# Mutating a nanobody against phosphoglycerate mutase

The target is phosphoglycerate mutase from Actinomycetes.

Target sequence: MAFTRLHLVRHGEQDPASDHAPEGGLSPRGREQAERLGRRLSNTPFAAIHHSPLARAAQTADLVAAHLGPVPRHACDHVTDRTPVPSPARRGDYPERWLSWLDDVPRDERDEDAKALRTAVEHFGATDDQDRNELLITHNFVIGWFVRHVLDAPEWRWIGLNLDNCALTVVEWDSSRPPRLITFNESVS

Starting nanobody, numbered sequentially along the chain: QVQLVESGGGLVQAGGSLRLACIASGRTHGIGAMAWFRQAPGKEREFVAAILWIDNSTYYGESVKGRFTISRDNAKNTVYLQMNRLKPEDTAVYFCAASDYVGYYSTDPEEYLFWGQGTQVTVSS

All structures and binding effects here are computed predictions, not experimental measurements.

## Step 1: Asp55Tyr

The binder's Asp55, in CDR2, lies against target Arg97 and Trp98, forming a salt bridge with the first and a hydrogen bond with the second. With Asp55Tyr, the nanobody is predicted to end up binding far worse. No reliable pose emerges, perhaps because a bulky, neutral ring cannot replace a small carboxylate. The starting design remains the current lead.

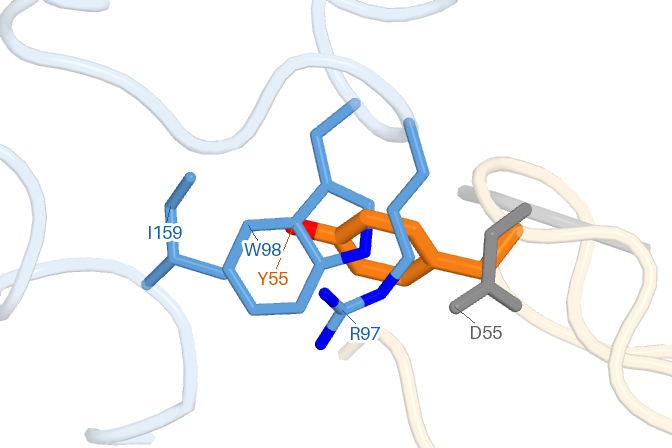
Asp55Tyr laid onto the earlier pose, with the old side chain gray, the new one orange, and target Arg97, Trp98 and Ile159 blue. Each close-up shows one of several predicted models, with close polar atoms joined by dashes; the text counts only contacts that most of the models share.

## Step 2: Arg27His and Ile54Val

Binder Arg27, in CDR1, touches target Asp19, while Ile54, in CDR2, rests on a hydrophobic patch of target Trp98, Trp101 and Ile159. Predicted engagement by the Arg27His and Ile54Val variant wanes sharply. Its placement is uncertain, and either the lost charge or the smaller hydrophobic group could be responsible.

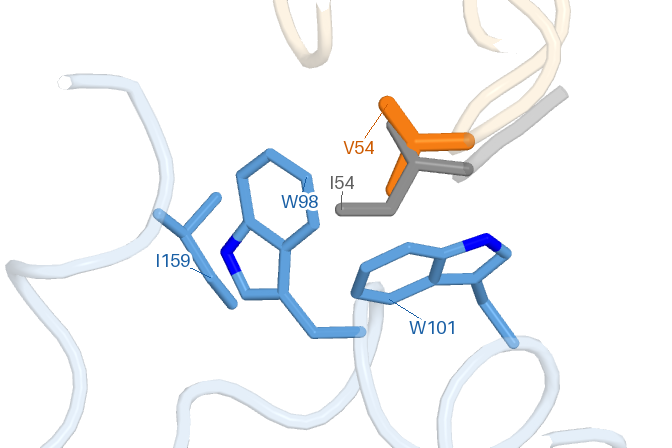
Ile54Val beside target Trp98, Trp101 and Ile159.

## Step 3: Tyr101Leu

Binder Tyr101, in CDR3, leans on target Asn162 and hydrogen-bonds to Asp164. For Tyr101Leu, the computed verdict is strongly detrimental. The variant finds no dependable pose, plausibly because leucine's side chain cannot donate that hydrogen bond.

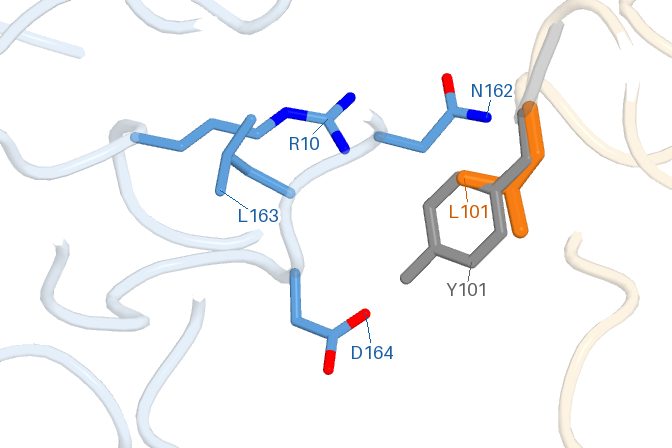
Tyr101Leu near target Arg10, Asn162 and Asp164.

## Step 4: Tyr101Arg

Tyr101Arg replaces the same tyrosine beside target Asn162 and Asp164. Under this mutation, predicted affinity goes up. Arginine keeps the Asn162 contact and forms a salt bridge with Asp164, suggesting that this acid prefers a charged partner to a neutral donor. The variant becomes the current lead.

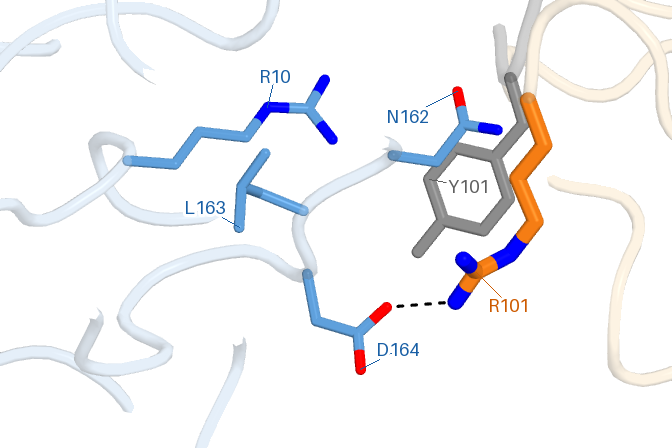
Tyr101Arg near target Arg10, Asn162 and Asp164.

## Step 5: Ile54Glu

In the current lead, Ile54 sits against target Trp98 and Trp101. Incorporating Ile54Glu is expected to reduce affinity greatly. No convincing complex results, probably because burying a carboxylate against tryptophans strips away its water without supplying an opposite charge.

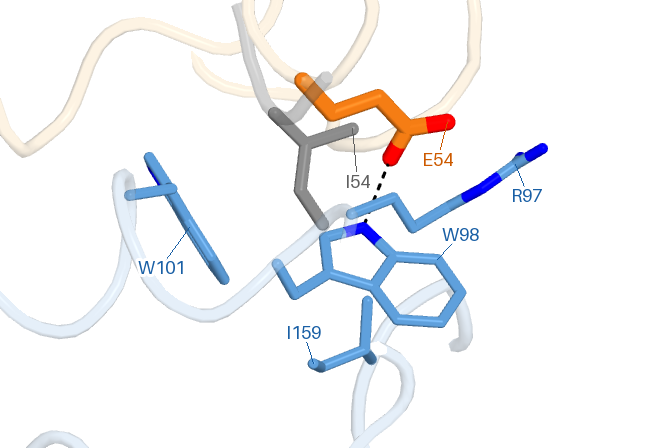
Ile54Glu among target Arg97, Trp98, Trp101 and Ile159.

## Step 6: Arg101Ile and Val102Leu

Binder Arg101 contacts target Asn162 and Asp164. Its neighbor Val102 nestles against target Trp101 and Phe141 and makes a backbone hydrogen bond to Asn162. Together, Arg101Ile and Val102Leu severely weaken modelled binding, leaving no trustworthy pose. Isoleucine cannot form the salt bridge and leucine may crowd the aromatic rings, but these effects cannot be separated.

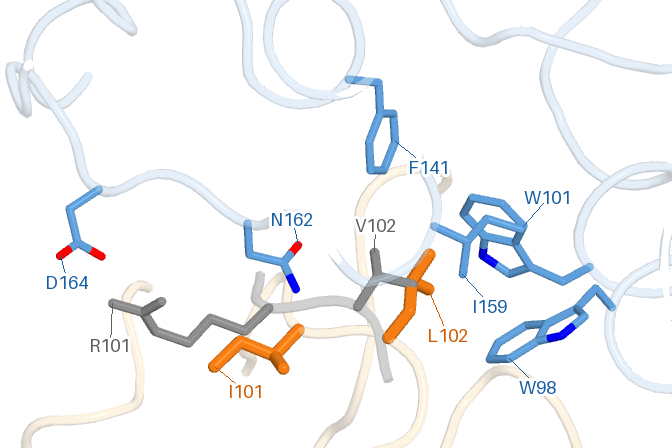
Arg101Ile and Val102Leu with target Trp101, Phe141, Asn162 and Asp164.

## Step 7: Asp55Val

Binder Asp55 still pairs with target Arg97 and hydrogen-bonds to Trp98. With Asp55Val, predicted binding ends up far worse, and the nanobody cannot be placed reliably. Valine is close to aspartate in size, so excess bulk is unlikely to be the only problem at this position.

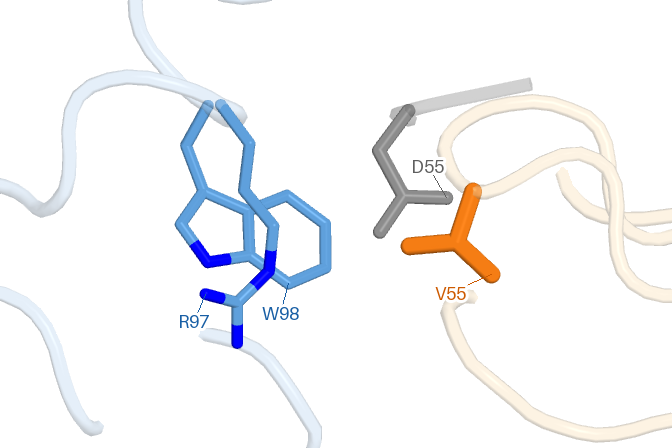
Asp55Val beside target Arg97 and Trp98.

## Step 8: Gly30Arg

Binder Gly30, in CDR1, has no lasting contact with the target. Modelled engagement by the Gly30Arg variant intensifies. The arginine forms salt bridges with target Asp81 and Glu109 and rests against Phe141, while binder His29 gains a contact with Glu109. A long, positive side chain apparently reaches an acidic patch that glycine cannot. This variant, which also carries Arg101, becomes the current lead.

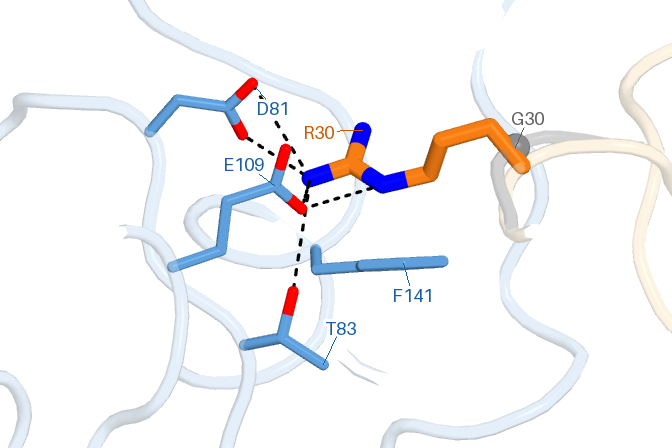
Gly30Arg with target Asp81, Thr83, Glu109 and Phe141.

## Step 9: Asp55Asn

Binder Asp55 now touches only target Arg97, retaining the salt bridge. The predicted verdict on Asp55Asn is strongly detrimental, with no well-defined pose. Asparagine has nearly the same shape but is neutral, which suggests that the negative charge matters.

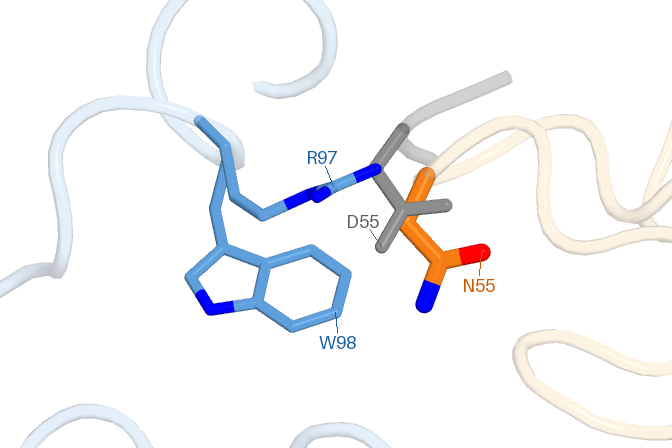
Asp55Asn beside target Arg97 and Trp98.

## Step 10: Arg27Lys and Asp55Glu

In the current lead, Arg27 forms salt bridges with target Asp81 and Glu109, close to the like charge of target Arg56. Binder Asp55 pairs with target Arg97. Under Arg27Lys and Asp55Glu, computed affinity goes down steeply.

Lys27 keeps only the Glu109 bridge, and Glu55 leaves Arg97 to lie against target Trp98. Binder His29 trades its Glu109 contact for a backbone hydrogen bond to target Trp101, and binder Glu110 gains a salt bridge and backbone hydrogen bond with target Arg29. Both mutations preserve charge, so geometry probably matters at one or both sites.

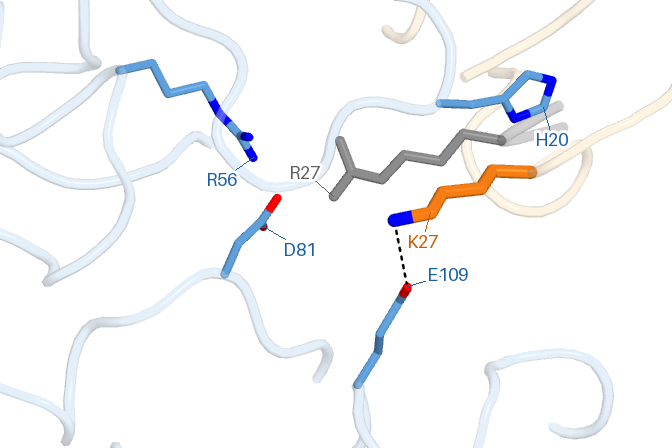
Arg27Lys near target His20, Arg56, Asp81 and Glu109.

## Step 11: Arg101Asp

Binder Arg101 touches target Asn162 and pairs with Asp164. Incorporating Arg101Asp is predicted to reduce affinity greatly. The Asn162 contact survives, but the salt bridge disappears, and the two acids likely repel each other.

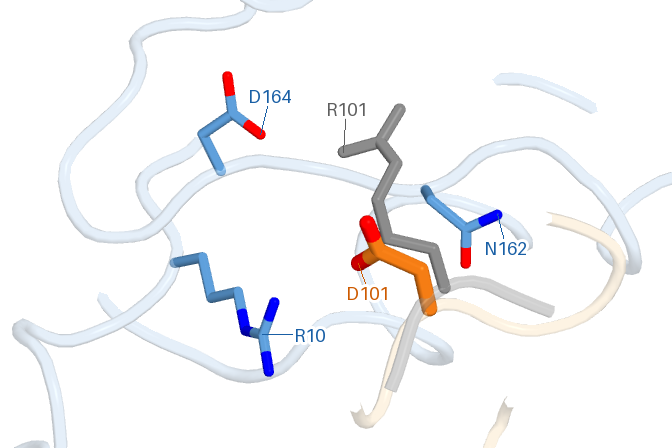
Arg101Asp near target Arg10, Asn162 and Asp164.

## Step 12: Arg30Lys

Binder Arg30 bridges target Asp81 and Glu109 and touches Phe141. Arg30Lys has essentially no effect on predicted binding. Lysine keeps both salt bridges but loses Phe141, and binder Asp55 no longer packs against target Arg97. Positive charge with enough reach seems to be the main need at position 30. The current lead keeps arginine.

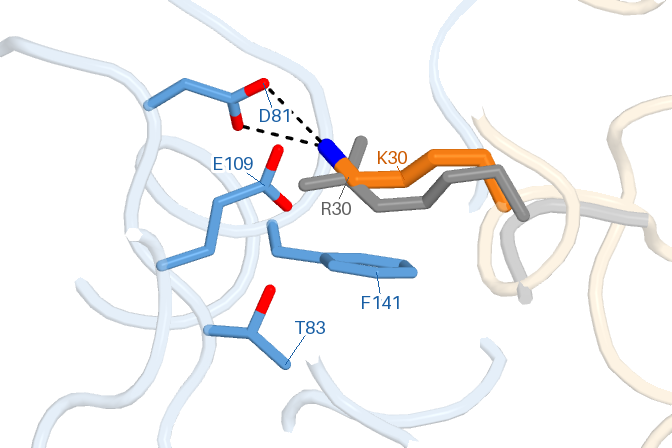
Arg30Lys with target Asp81, Thr83, Glu109 and Phe141.

## Step 13: Ile54Leu and Arg101His

Binder Ile54 contacts target Trp98 and Trp101, while binder Arg101 meets target Asn162 and Asp164. With Ile54Leu and Arg101His, the nanobody is predicted to end up binding worse. Leucine adds a contact with target Ile159. Histidine still touches Asn162 but offers Asp164 a hydrogen bond in place of a salt bridge. That may explain the decline, although this step alone cannot show it.

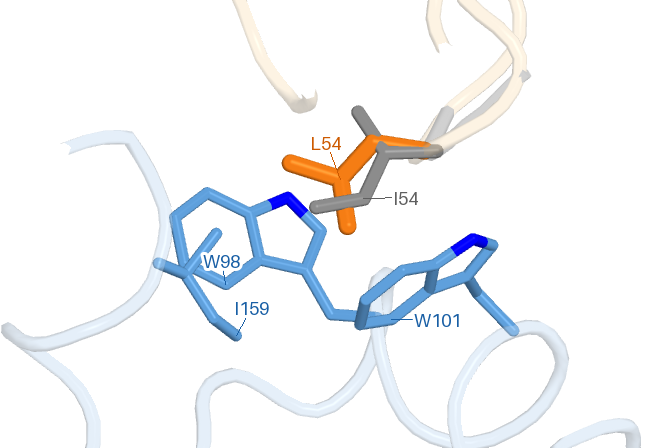
Ile54Leu beside target Trp98, Trp101 and Ile159.

## Step 14: Ile54Leu

Ile54Leu now comes alone, replacing the isoleucine against target Trp98 and Trp101. Modelled engagement persists about unchanged. Leucine again reaches target Ile159, while binder Gln1 loses its contact with target Asp19. The two isomers seem to suit the patch similarly, which points to Arg101His as the cause of the previous decline. The current lead stays as it is.

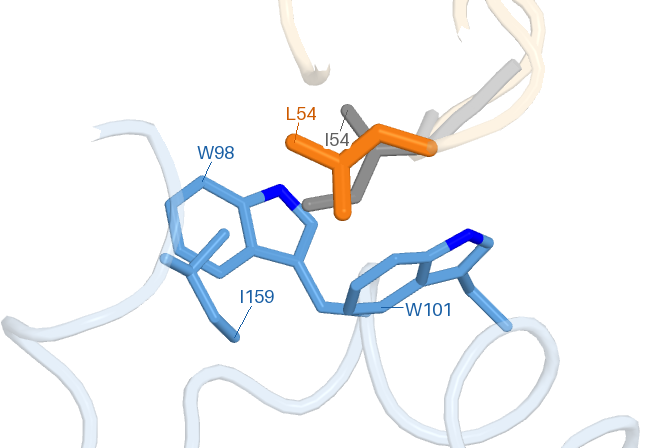
Ile54Leu with target Trp98, Trp101 and Ile159.

## Step 15: Met34Ile and Ile54Leu

Binder Met34, in CDR1, makes no persistent target contact, and Ile54 lies on the two target tryptophans. For Met34Ile with Ile54Leu, the computed verdict is beneficial, and both mutations enter the current lead.

Leu54 covers target Trp98, Trp101 and Ile159, while Ile34 also lacks a steady partner on the target. Since leucine alone is neutral, Met34Ile appears to make the difference, by itself or in combination. The contacts do not explain why; an effect on the nanobody's internal packing is one possibility.

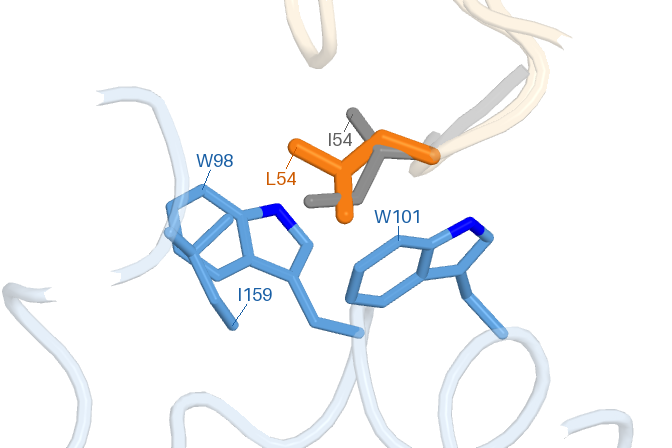
Ile54Leu against target Trp98, Trp101 and Ile159.

## Step 16: Leu54Gly

Binder Leu54 spans target Trp98, Trp101 and Ile159. Under Leu54Gly, predicted affinity goes down sharply, and no credible pose remains. Removing the side chain probably leaves the hydrophobic patch uncovered and may loosen CDR2.

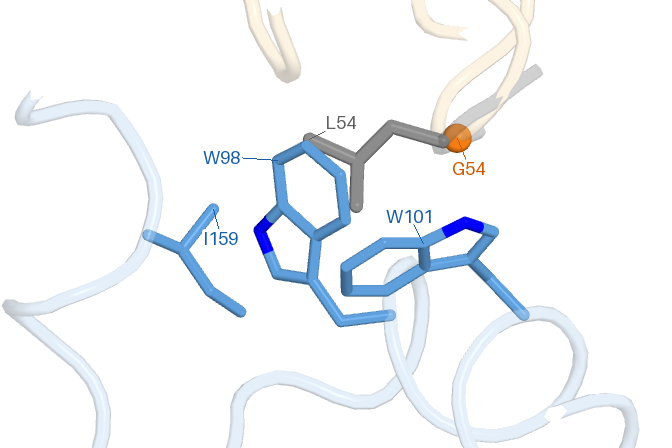
Leu54Gly beside target Trp98, Trp101 and Ile159.

## Step 17: Leu54Trp and Asp55Trp

Binder Leu54 occupies that same patch, and Asp55 rests against target Arg97. Incorporating Leu54Trp and Asp55Trp is expected to reduce affinity drastically. The bound arrangement is uncertain. Two large rings may overcrowd the site, though losing Asp55 could be enough, given the earlier single mutations there.

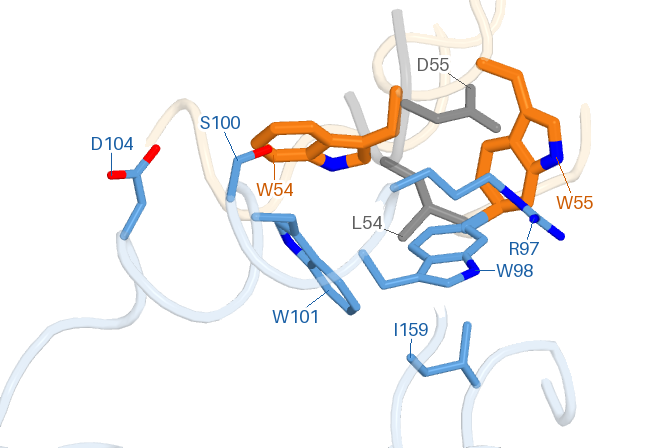
Leu54Trp and Asp55Trp among target Arg97, Trp98, Trp101 and Ile159.

## The final design

The best design overall comes from step 15 and carries Gly30Arg, Met34Ile, Ile54Leu and Tyr101Arg. It is predicted to bind far better than the starting nanobody, and its interface is modelled with confidence.

Final sequence: QVQLVESGGGLVQAGGSLRLACIASGRTHRIGAIAWFRQAPGKEREFVAAILWLDNSTYYGESVKGRFTISRDNAKNTVYLQMNRLKPEDTAVYFCAASDRVGYYSTDPEEYLFWGQGTQVTVSS

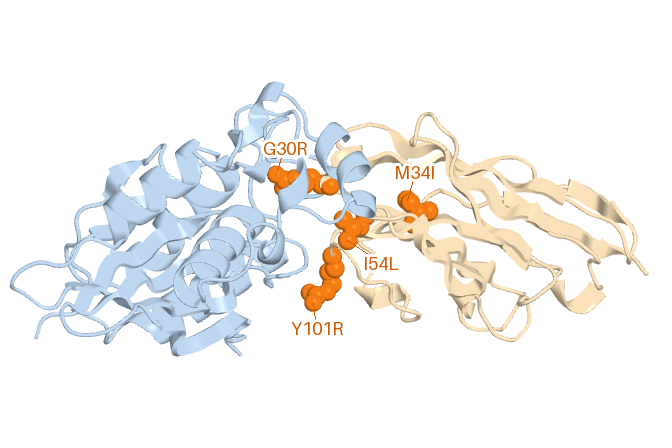
The final complex, with the target pale blue, the binder pale orange, and side chains that differ from the start as orange spheres.

## What this target wants from a binder

The predictions favor long, positive side chains at two acidic sites: arginine at binder position 101 for target Asp164, and arginine or lysine at position 30 for target Asp81 and Glu109.

In CDR2, they favor leucine or isoleucine at position 54, against target Trp98, Trp101 and Ile159, and aspartate at 55, beside target Arg97. Every single mutation tried at 55 sharply lowers predicted binding, although the final model shows only packing there, without the earlier salt bridge. Away from the contacts, isoleucine at 34 is favored alongside Leu54.

The final interface also uses binder Arg27 against target Asp81 and Glu109, His29 against target Pro106 and Glu109, Asp100 against target Arg10, Val102 against target Trp101, Phe141 and Asn162, and Gln1 against the target loop around Pro16. None of these is mutated alone, so their individual requirements remain open.

The predictions argue against an acid or glycine at binder position 54, a neutral residue at 55, and an acidic or aliphatic residue at 101. Even conservative mutations deserve caution, since the charge-preserving pair at 27 and 55 is strongly disfavored.